Recognition of a phosphate transport protein by a helical minibinder

The target was the periplasmic component of an ABC-type phosphate transport system from an unclassified Moritella, or possibly one domain of that protein.

Target sequence: MAEIVVVVNPLGPDELTRIQVKKLYLGQAKKLPNGNLAKIYELPKQSRLHKDFHALVTGRTPAQVNAYWSKNVFTGLGQKPEVISSTQLLRRKIARNKNAIGYLDIAEVDDSVKIIYRP

Starting minibinder, 72 residues: SDPEDRELLEDLRDLVDLYLAGERGEVSVPEEDGPVSFEELMAIIRRVGRRIRNPRIFRRLLRLARAVEAAQ

The predicted pose of the binder on its target:
């Protein structure tokens, strides 16, 4: 059974609440608590981790999340988060950007990232 | 280009499908997500349609528009 965790760069914040993470992933907040712009990474919408993350954190299905962002894009209100093709690549991208946030199976976490929220 | 047109259509289709499911009472769209009205959705469809270059993809967009109008 996968346990999903929200991760940031080791130099990033130590903790975020579910609501703070939700707001970042819905574009309702753009900055980390340190005042810097967050770099939001997504996994592909067909992946089980994407589905499970959104069910737990935003309360939306993959279709609902995509429709939400599509409306914002089509009306000029935002840009979709960058999609990273694998969890290994996602971990590397987070390790290299102090303002990055993502989510992983806990089994895939190593010292290059820091867990800041466990749904 | 065809990949760009396909991506636009797929994103539009997800929005249209959610709208139609909401009209049929099959789902509840969270109020904070700002459910789209008929008029807003038709405006989005027209805007996307002006960007579509592939005629086969444009015909699929027209099918989505007809489905939205039929649910009115």
């Amino acid at each position: 059974m996968a346990e999903i965790v929200v991760v940031v760069n080791p130099l990033g914040p130590d903790e975020l609440t579910r609501i703070q993470v939700k707001k970042l992933y819905l574009g309702q907040a753009k900055k980390l608590p340190n005042g810097n712009l967050a770099k939001i990474y997504e996994l592909p919408k067909q992946s089980r981790l994407h589905k499970d993350f959104h069910a737990l954190v935003t309360g939306r299905t993959p279709a609902q999340v995509n429709a939400y962002w599509s409306k914002n894009v089509f009306t000029g209100l935002g840009q979709k988060p960058e999609v990273i093709s694998s969890t290994q690549l996602l971990r590397r991208k987070i390790a290299r950007n102090k303002n990055a946030i993502g989510y992983l199976d806990i089994a895939e976490v190593d010292d290059s990232v820091k867990i800041i929220y466990r749904p | 280009s065809d990949p760009e047109d396909r991506e636009l259509l797929e994103d539009l289709r997800d929005l249209v499908d959610l709208y139609l499911a909401g009209e049929r009472g099959e789902v509840s769209v969270p109020e904070e997500d700002g459910p789209v009205s008929f008029e807003e959705l038709m405006a989005i469809i027209r805007r996307v349609g002006r960007r579509i270059r592939n005629p086969r993809i444009f015909r699929r967009l027209l099918r989505l528009a007809r489905a939205v109008e039929a649910a009115q």

The site centred on a helical stretch of the target from Ala63 to Thr75, with the basic residues Lys22, Lys45, Arg60 and Lys80 around it. The binder met this surface with its first two helices and the loop between them. Each variant was compared with the parent sequence, meaning the best design at that point. All structures and outcomes were computed predictions, and none was measured in an assay.

The first change, D14V, replaced an aspartate in the binder's first helix that formed a salt bridge with target Lys45 and a hydrogen bond with Asn66. The complex was predicted to be far less stable. No reliable binding pose emerged, but valine could have made neither polar interaction, a plausible reason for the loss.

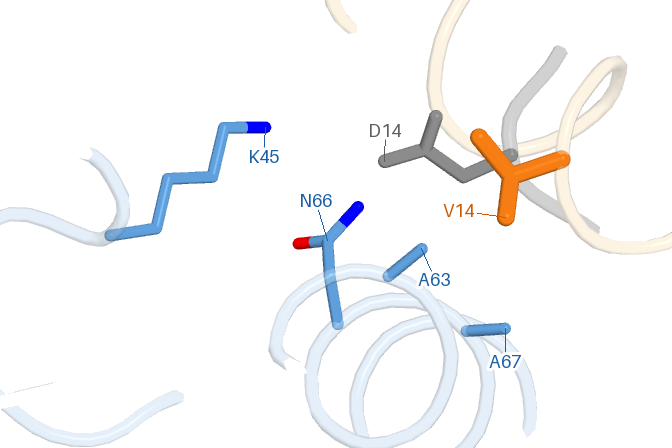
D14V is shown with the old side chain in gray, the new one in orange, and target Lys45, Ala63, Asn66 and Ala67 in blue. The close-ups each come from a single predicted structure, whose polar contacts are dashed; the text goes by what most predictions agree on, which may be fewer bonds.

L12E altered a leucine of the same helix that rested against target Phe74. This variant was expected to bind much more loosely than the parent sequence. Its placement on the target was uncertain. A carboxylate is costly to strip of water and was probably a poor partner for the phenyl ring.

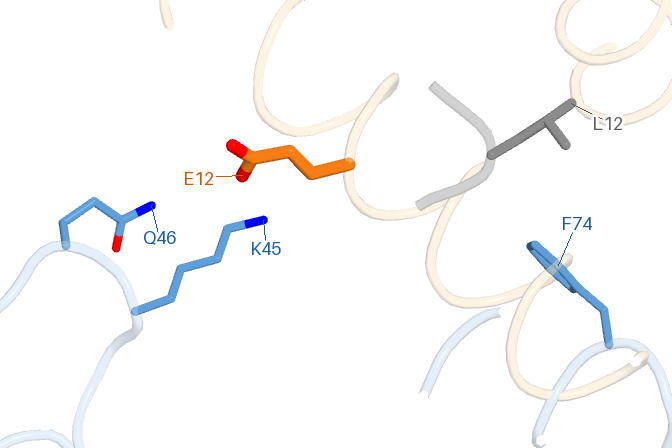
L12E is laid onto the parent pose near target Lys45, Gln46 and Phe74.

L15K exchanged another first-helix leucine, which lay against target Lys71. Predicted binding was greatly reduced, and no dependable pose was found. Leucine can lie along the hydrocarbon stem of a lysine, whereas a second lysine would presumably have brought like charges together.

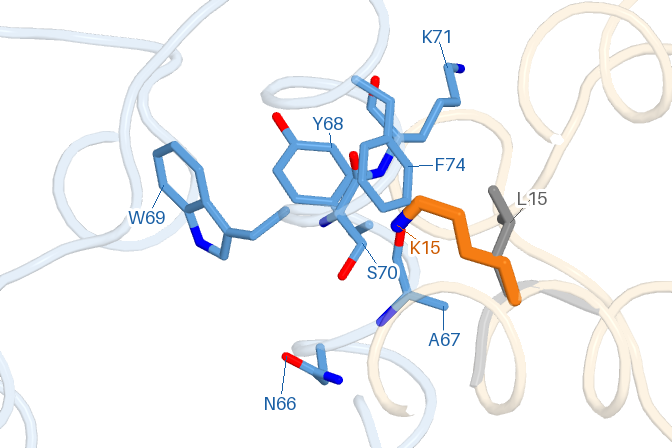
L15K is laid onto the parent pose beside target residues including Ala67, Lys71 and Phe74.

D14F put an aromatic ring in place of the aspartate that engaged target Lys45 and Asn66. The modelled complex was much less stable and had no well-defined arrangement. As with the smaller valine, the likely fault was the missing carboxylate.

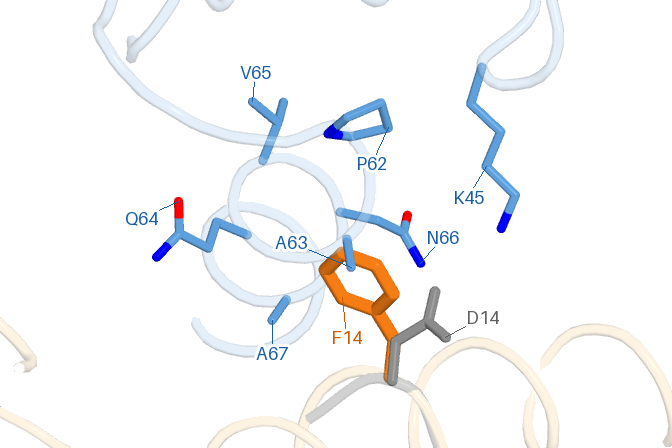
D14F is laid onto the parent pose near target Lys45 and Pro62 through Ala67.

V48L lengthened a valine in the binder's second helix that touched target Phe74. The variant was predicted to bind far more weakly than the parent sequence, and it could not be placed with confidence. Since both residues are hydrophobic, the result suggested a narrow tolerance for size or shape beside the ring.

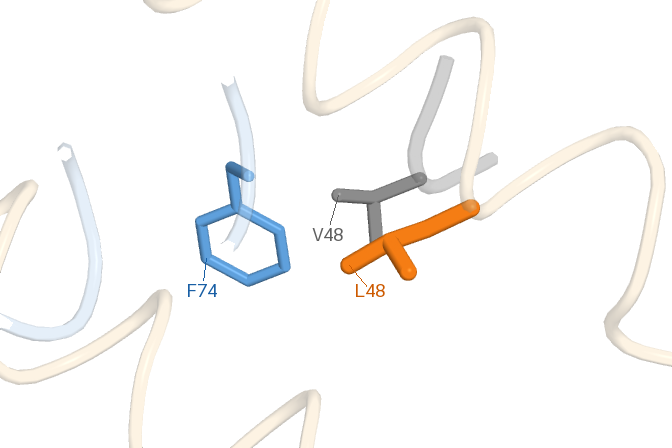
V48L is shown with target Phe74.

D11Q replaced a first-helix aspartate that hydrogen-bonded to target Asn66, touched Phe74 and paired with Lys80. Computed binding fell sharply. Glutamine kept the Phe74 contact and made a backbone hydrogen bond with target Ser70, while binder Ser28 gained one with target Gln64. These apparently could not make up for the lost links to Asn66 and Lys80.

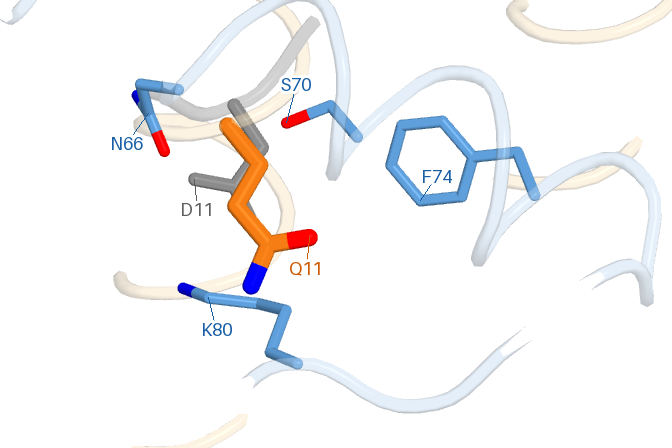
D11Q is shown with target Asn66, Ser70, Phe74 and Lys80.

I44R changed a second-helix isoleucine that sat against target Phe74 and Thr75. Following this change, the complex was predicted to be far less stable, with no trustworthy pose. A long, charged side chain probably suited neither the aromatic ring nor the nearby target Lys71.

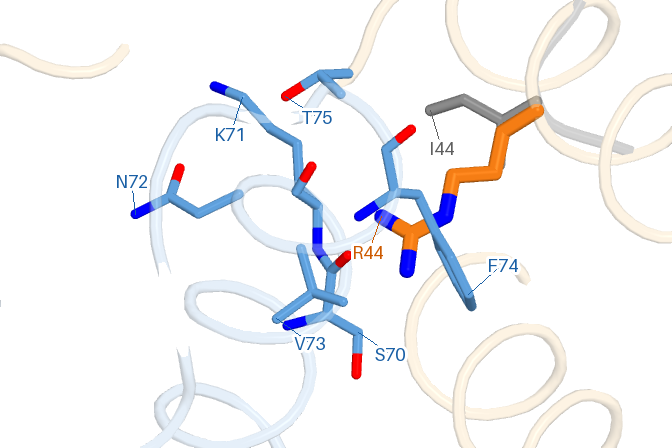
I44R is laid onto the parent pose beside target Ser70 through Thr75.

D11N substituted a similarly sized amide for the aspartate that contacted target Asn66, Phe74 and Lys80. This variant was expected to bind more loosely than the parent sequence. Asparagine retained all these partners, but the salt bridge to Lys80 became a hydrogen bond, which implied that the charge itself mattered.

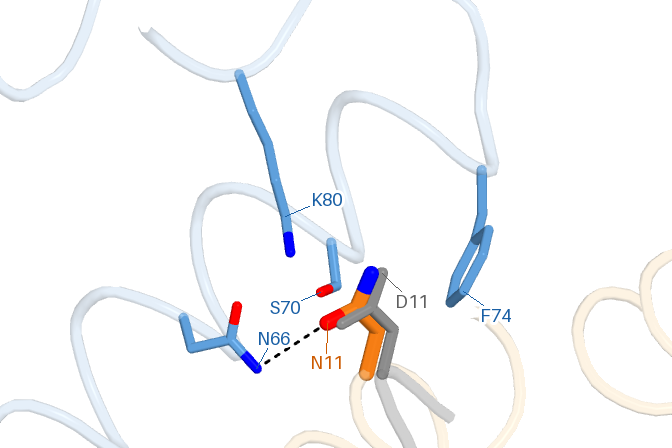
D11N is shown with target Asn66, Ser70, Phe74 and Lys80.

V29I enlarged a valine in the binder's loop that had no persistent contact with the target. Predicted binding improved, and the variant became the parent sequence. Ile29 made no lasting contact either, but binder Asp14 now touched target Ala67. The benefit may have come indirectly, through a small adjustment in how the binder sat.

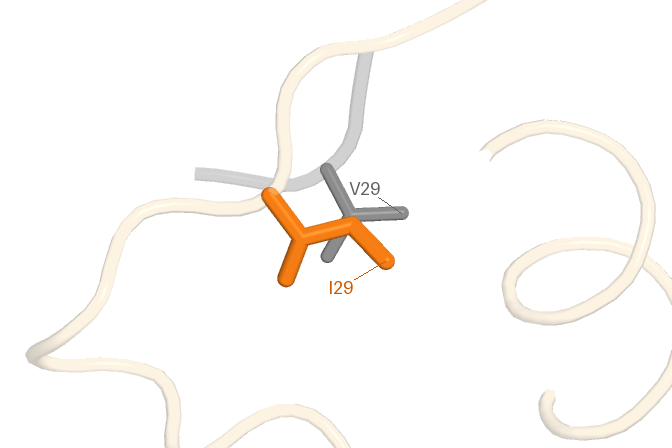
V29I is shown with no target residue close enough to be drawn.

D11Q was then made in this new background, where Asp11 contacted target Ser70 as well as Asn66, Phe74 and Lys80. The modelled complex was again much less stable. Glutamine engaged only Ser70 and Phe74. Binder Asp14 shifted its packing from target Ala67 to Asn66, and binder Ile44 parted from target Thr75. The longer, neutral side chain seemed unable to reproduce the aspartate's polar interactions.

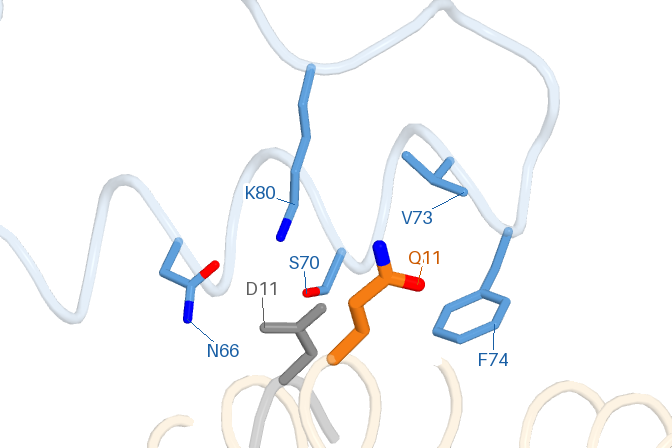
D11Q is shown with target Asn66, Ser70, Val73, Phe74 and Lys80.

D11L placed a hydrophobic residue among those same partners of Asp11. The variant was predicted to bind more weakly than the parent sequence. Leucine lay against target Ser70, Phe74 and Lys80, with a backbone hydrogen bond to Ser70, but the salt bridge was gone and neither binder position 11 nor 14 hydrogen-bonded to target Asn66. Packing against Lys80 may explain why leucine cost less than glutamine.

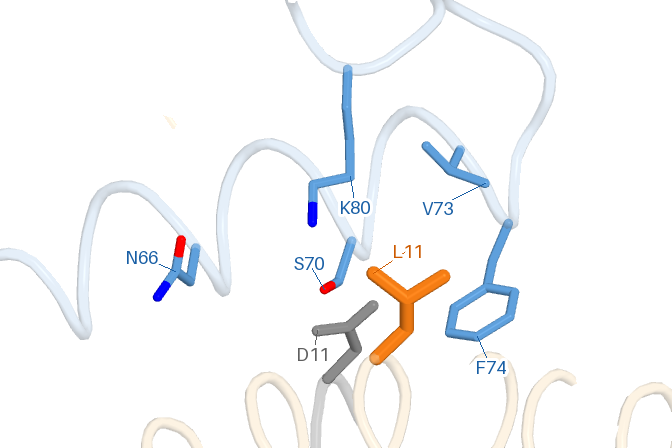
D11L is shown with target Asn66, Ser70, Val73, Phe74 and Lys80.

R63E reversed the charge of an arginine in the binder's third helix that had no regular partner on the target. Computed binding strengthened, and the change was carried forward with V29I. Glu63 also lacked a partner, and binder Glu32 lost its salt bridge to target Lys22, so the contacts did not explain the gain. A more negative binder may have suited the basic site at long range.

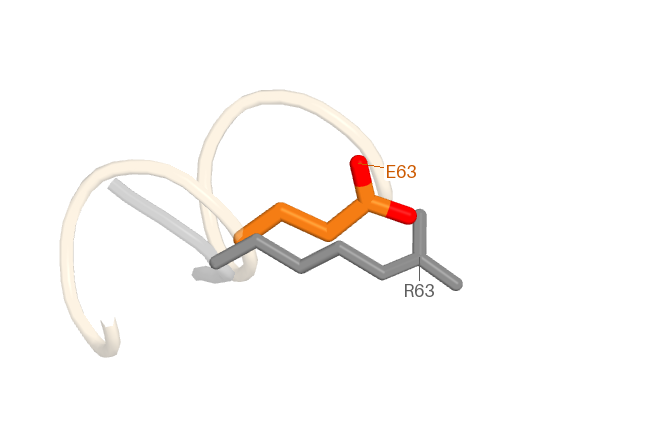
R63E is shown with no target residue near enough to appear.

L18N replaced a first-helix leucine that leaned on target Ala67. The resulting complex was predicted to be far less stable. Asparagine still touched Ala67, but binder Asp11 lost its packing with target Ser70, as did binder Asp14 with target Ala63 and Ala67. A polar amide facing the alanine methyl group may have unsettled the helix's fit.

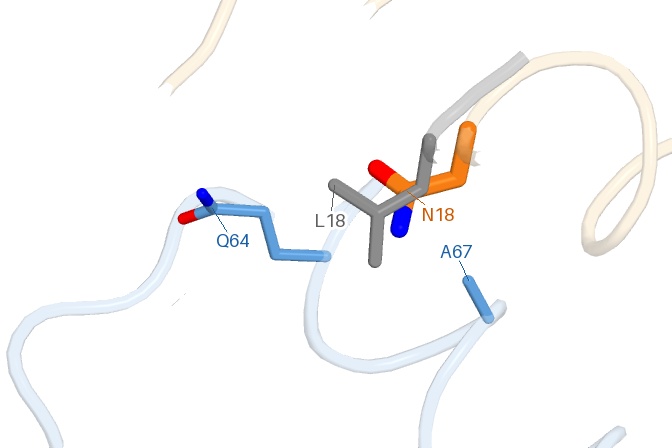
L18N is shown with target Gln64 and Ala67.

L15Y introduced an aromatic ring where leucine met target Lys71. This variant was expected to bind much more loosely than the parent sequence. Tyrosine kept that contact, and binder Asp14 drew away from target Ala63, a small difference for so large an effect. Taken with L15K, it suggested that the position needed a compact, nonpolar side chain.

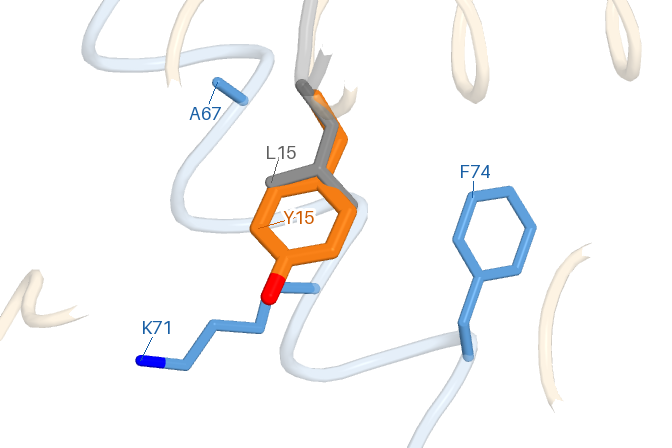
L15Y is shown with target Ala67, Lys71 and Phe74.

D14M exchanged the aspartate that by now touched target Ala63 and Ala67 while bonding to Lys45 and Asn66. Predicted binding dropped steeply. Methionine rested against Ala63 and Asn66 without either polar interaction, and binder Leu18 moved from target Ala67 to Gln64. Hydrophobic contact again appeared to be no substitute for the small polar side chain.

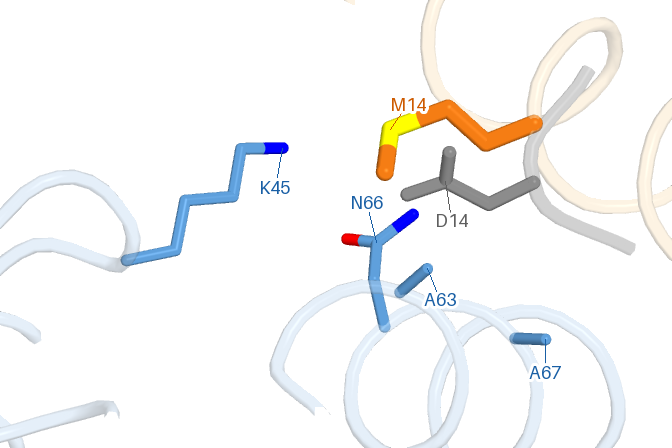
D14M is shown with target Lys45, Ala63, Asn66 and Ala67.

G22I added a side chain at a first-helix glycine that made no sustained contact with the target. The modelled complex was more stable, and the change joined V29I and R63E in the parent sequence. Ile22 did not engage the target itself, but binder Leu15, Leu18 and Ile29 gained contacts with target Ala67, Gln64 and Arg60, respectively. Binder Asp14 lost its salt bridge to target Lys45, and binder Asp33 gave up its bridge to target Arg60 and its packing against Tyr68. Replacing a flexible glycine may have steadied the helix and favored closer packing. The result also suggested that Asp14 mattered more for its fit and its hydrogen bond to Asn66 than for its salt bridge.

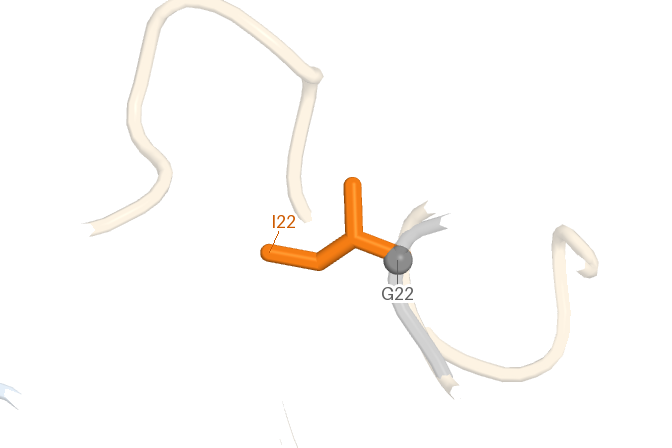
G22I is shown with the old binder laid onto the new pose and no target residue close enough to be drawn.

L18T shortened the leucine that now touched target Gln64, Ala67 and Tyr68. The variant was predicted to bind about as well as the parent sequence, and the change was not kept. Threonine held Gln64 and Ala67 but not Tyr68. In the binder's loop, Asp33 gained a backbone hydrogen bond with target Arg60, and Pro35 reached target Ala67. Threonine's methyl group may have supplied nonpolar contact that asparagine could not, although the two were tested in different parent sequences.

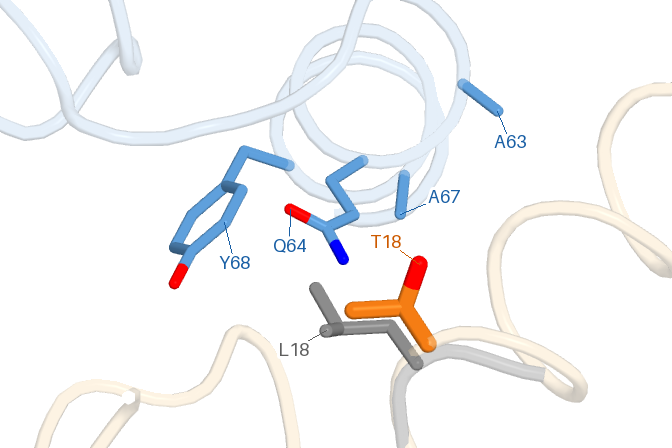
L18T is shown with target Ala63, Gln64, Ala67 and Tyr68.

The best design thus combined V29I, R63E and G22I. It had a confidently modelled interface and was predicted to bind far better than the starting design.

Final sequence: SDPEDRELLEDLRDLVDLYLAIERGEVSIPEEDGPVSFEELMAIIRRVGRRIRNPRIFRRLLELARAVEAAQ

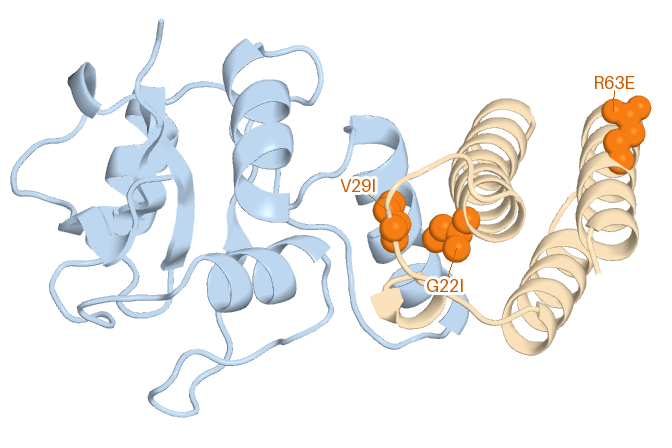
The final complex is shown with the target in pale blue, the binder in pale orange and the side chains that differ from the start as orange spheres.

Overall, the predictions favored a binder that surrounded target Phe74 with closely fitted aliphatic side chains: Leu12, Leu15, Ile44 and Val48. Leu15 also covered target Ala67 and Lys71, while binder Arg47 hydrogen-bonded to the Phe74 backbone. Beside this cluster they favored aspartates at binder positions 11 and 14, both hydrogen-bonded to target Asn66, with Asp11 also paired with Lys80. Binder position 18, facing target Gln64 and Ala67, accepted leucine or threonine, and the binder's loop completed the interface against target Arg60, Tyr68 and Lys71.

The predictions disfavored charge at binder positions 12, 15 and 44, extra bulk at 15 and 48, neutral replacements at 11, hydrophobic ones at 14 and asparagine at 18. They favored preserving the central contacts and refining positions that began outside them, with isoleucine at 22 and 29 and glutamate at 63.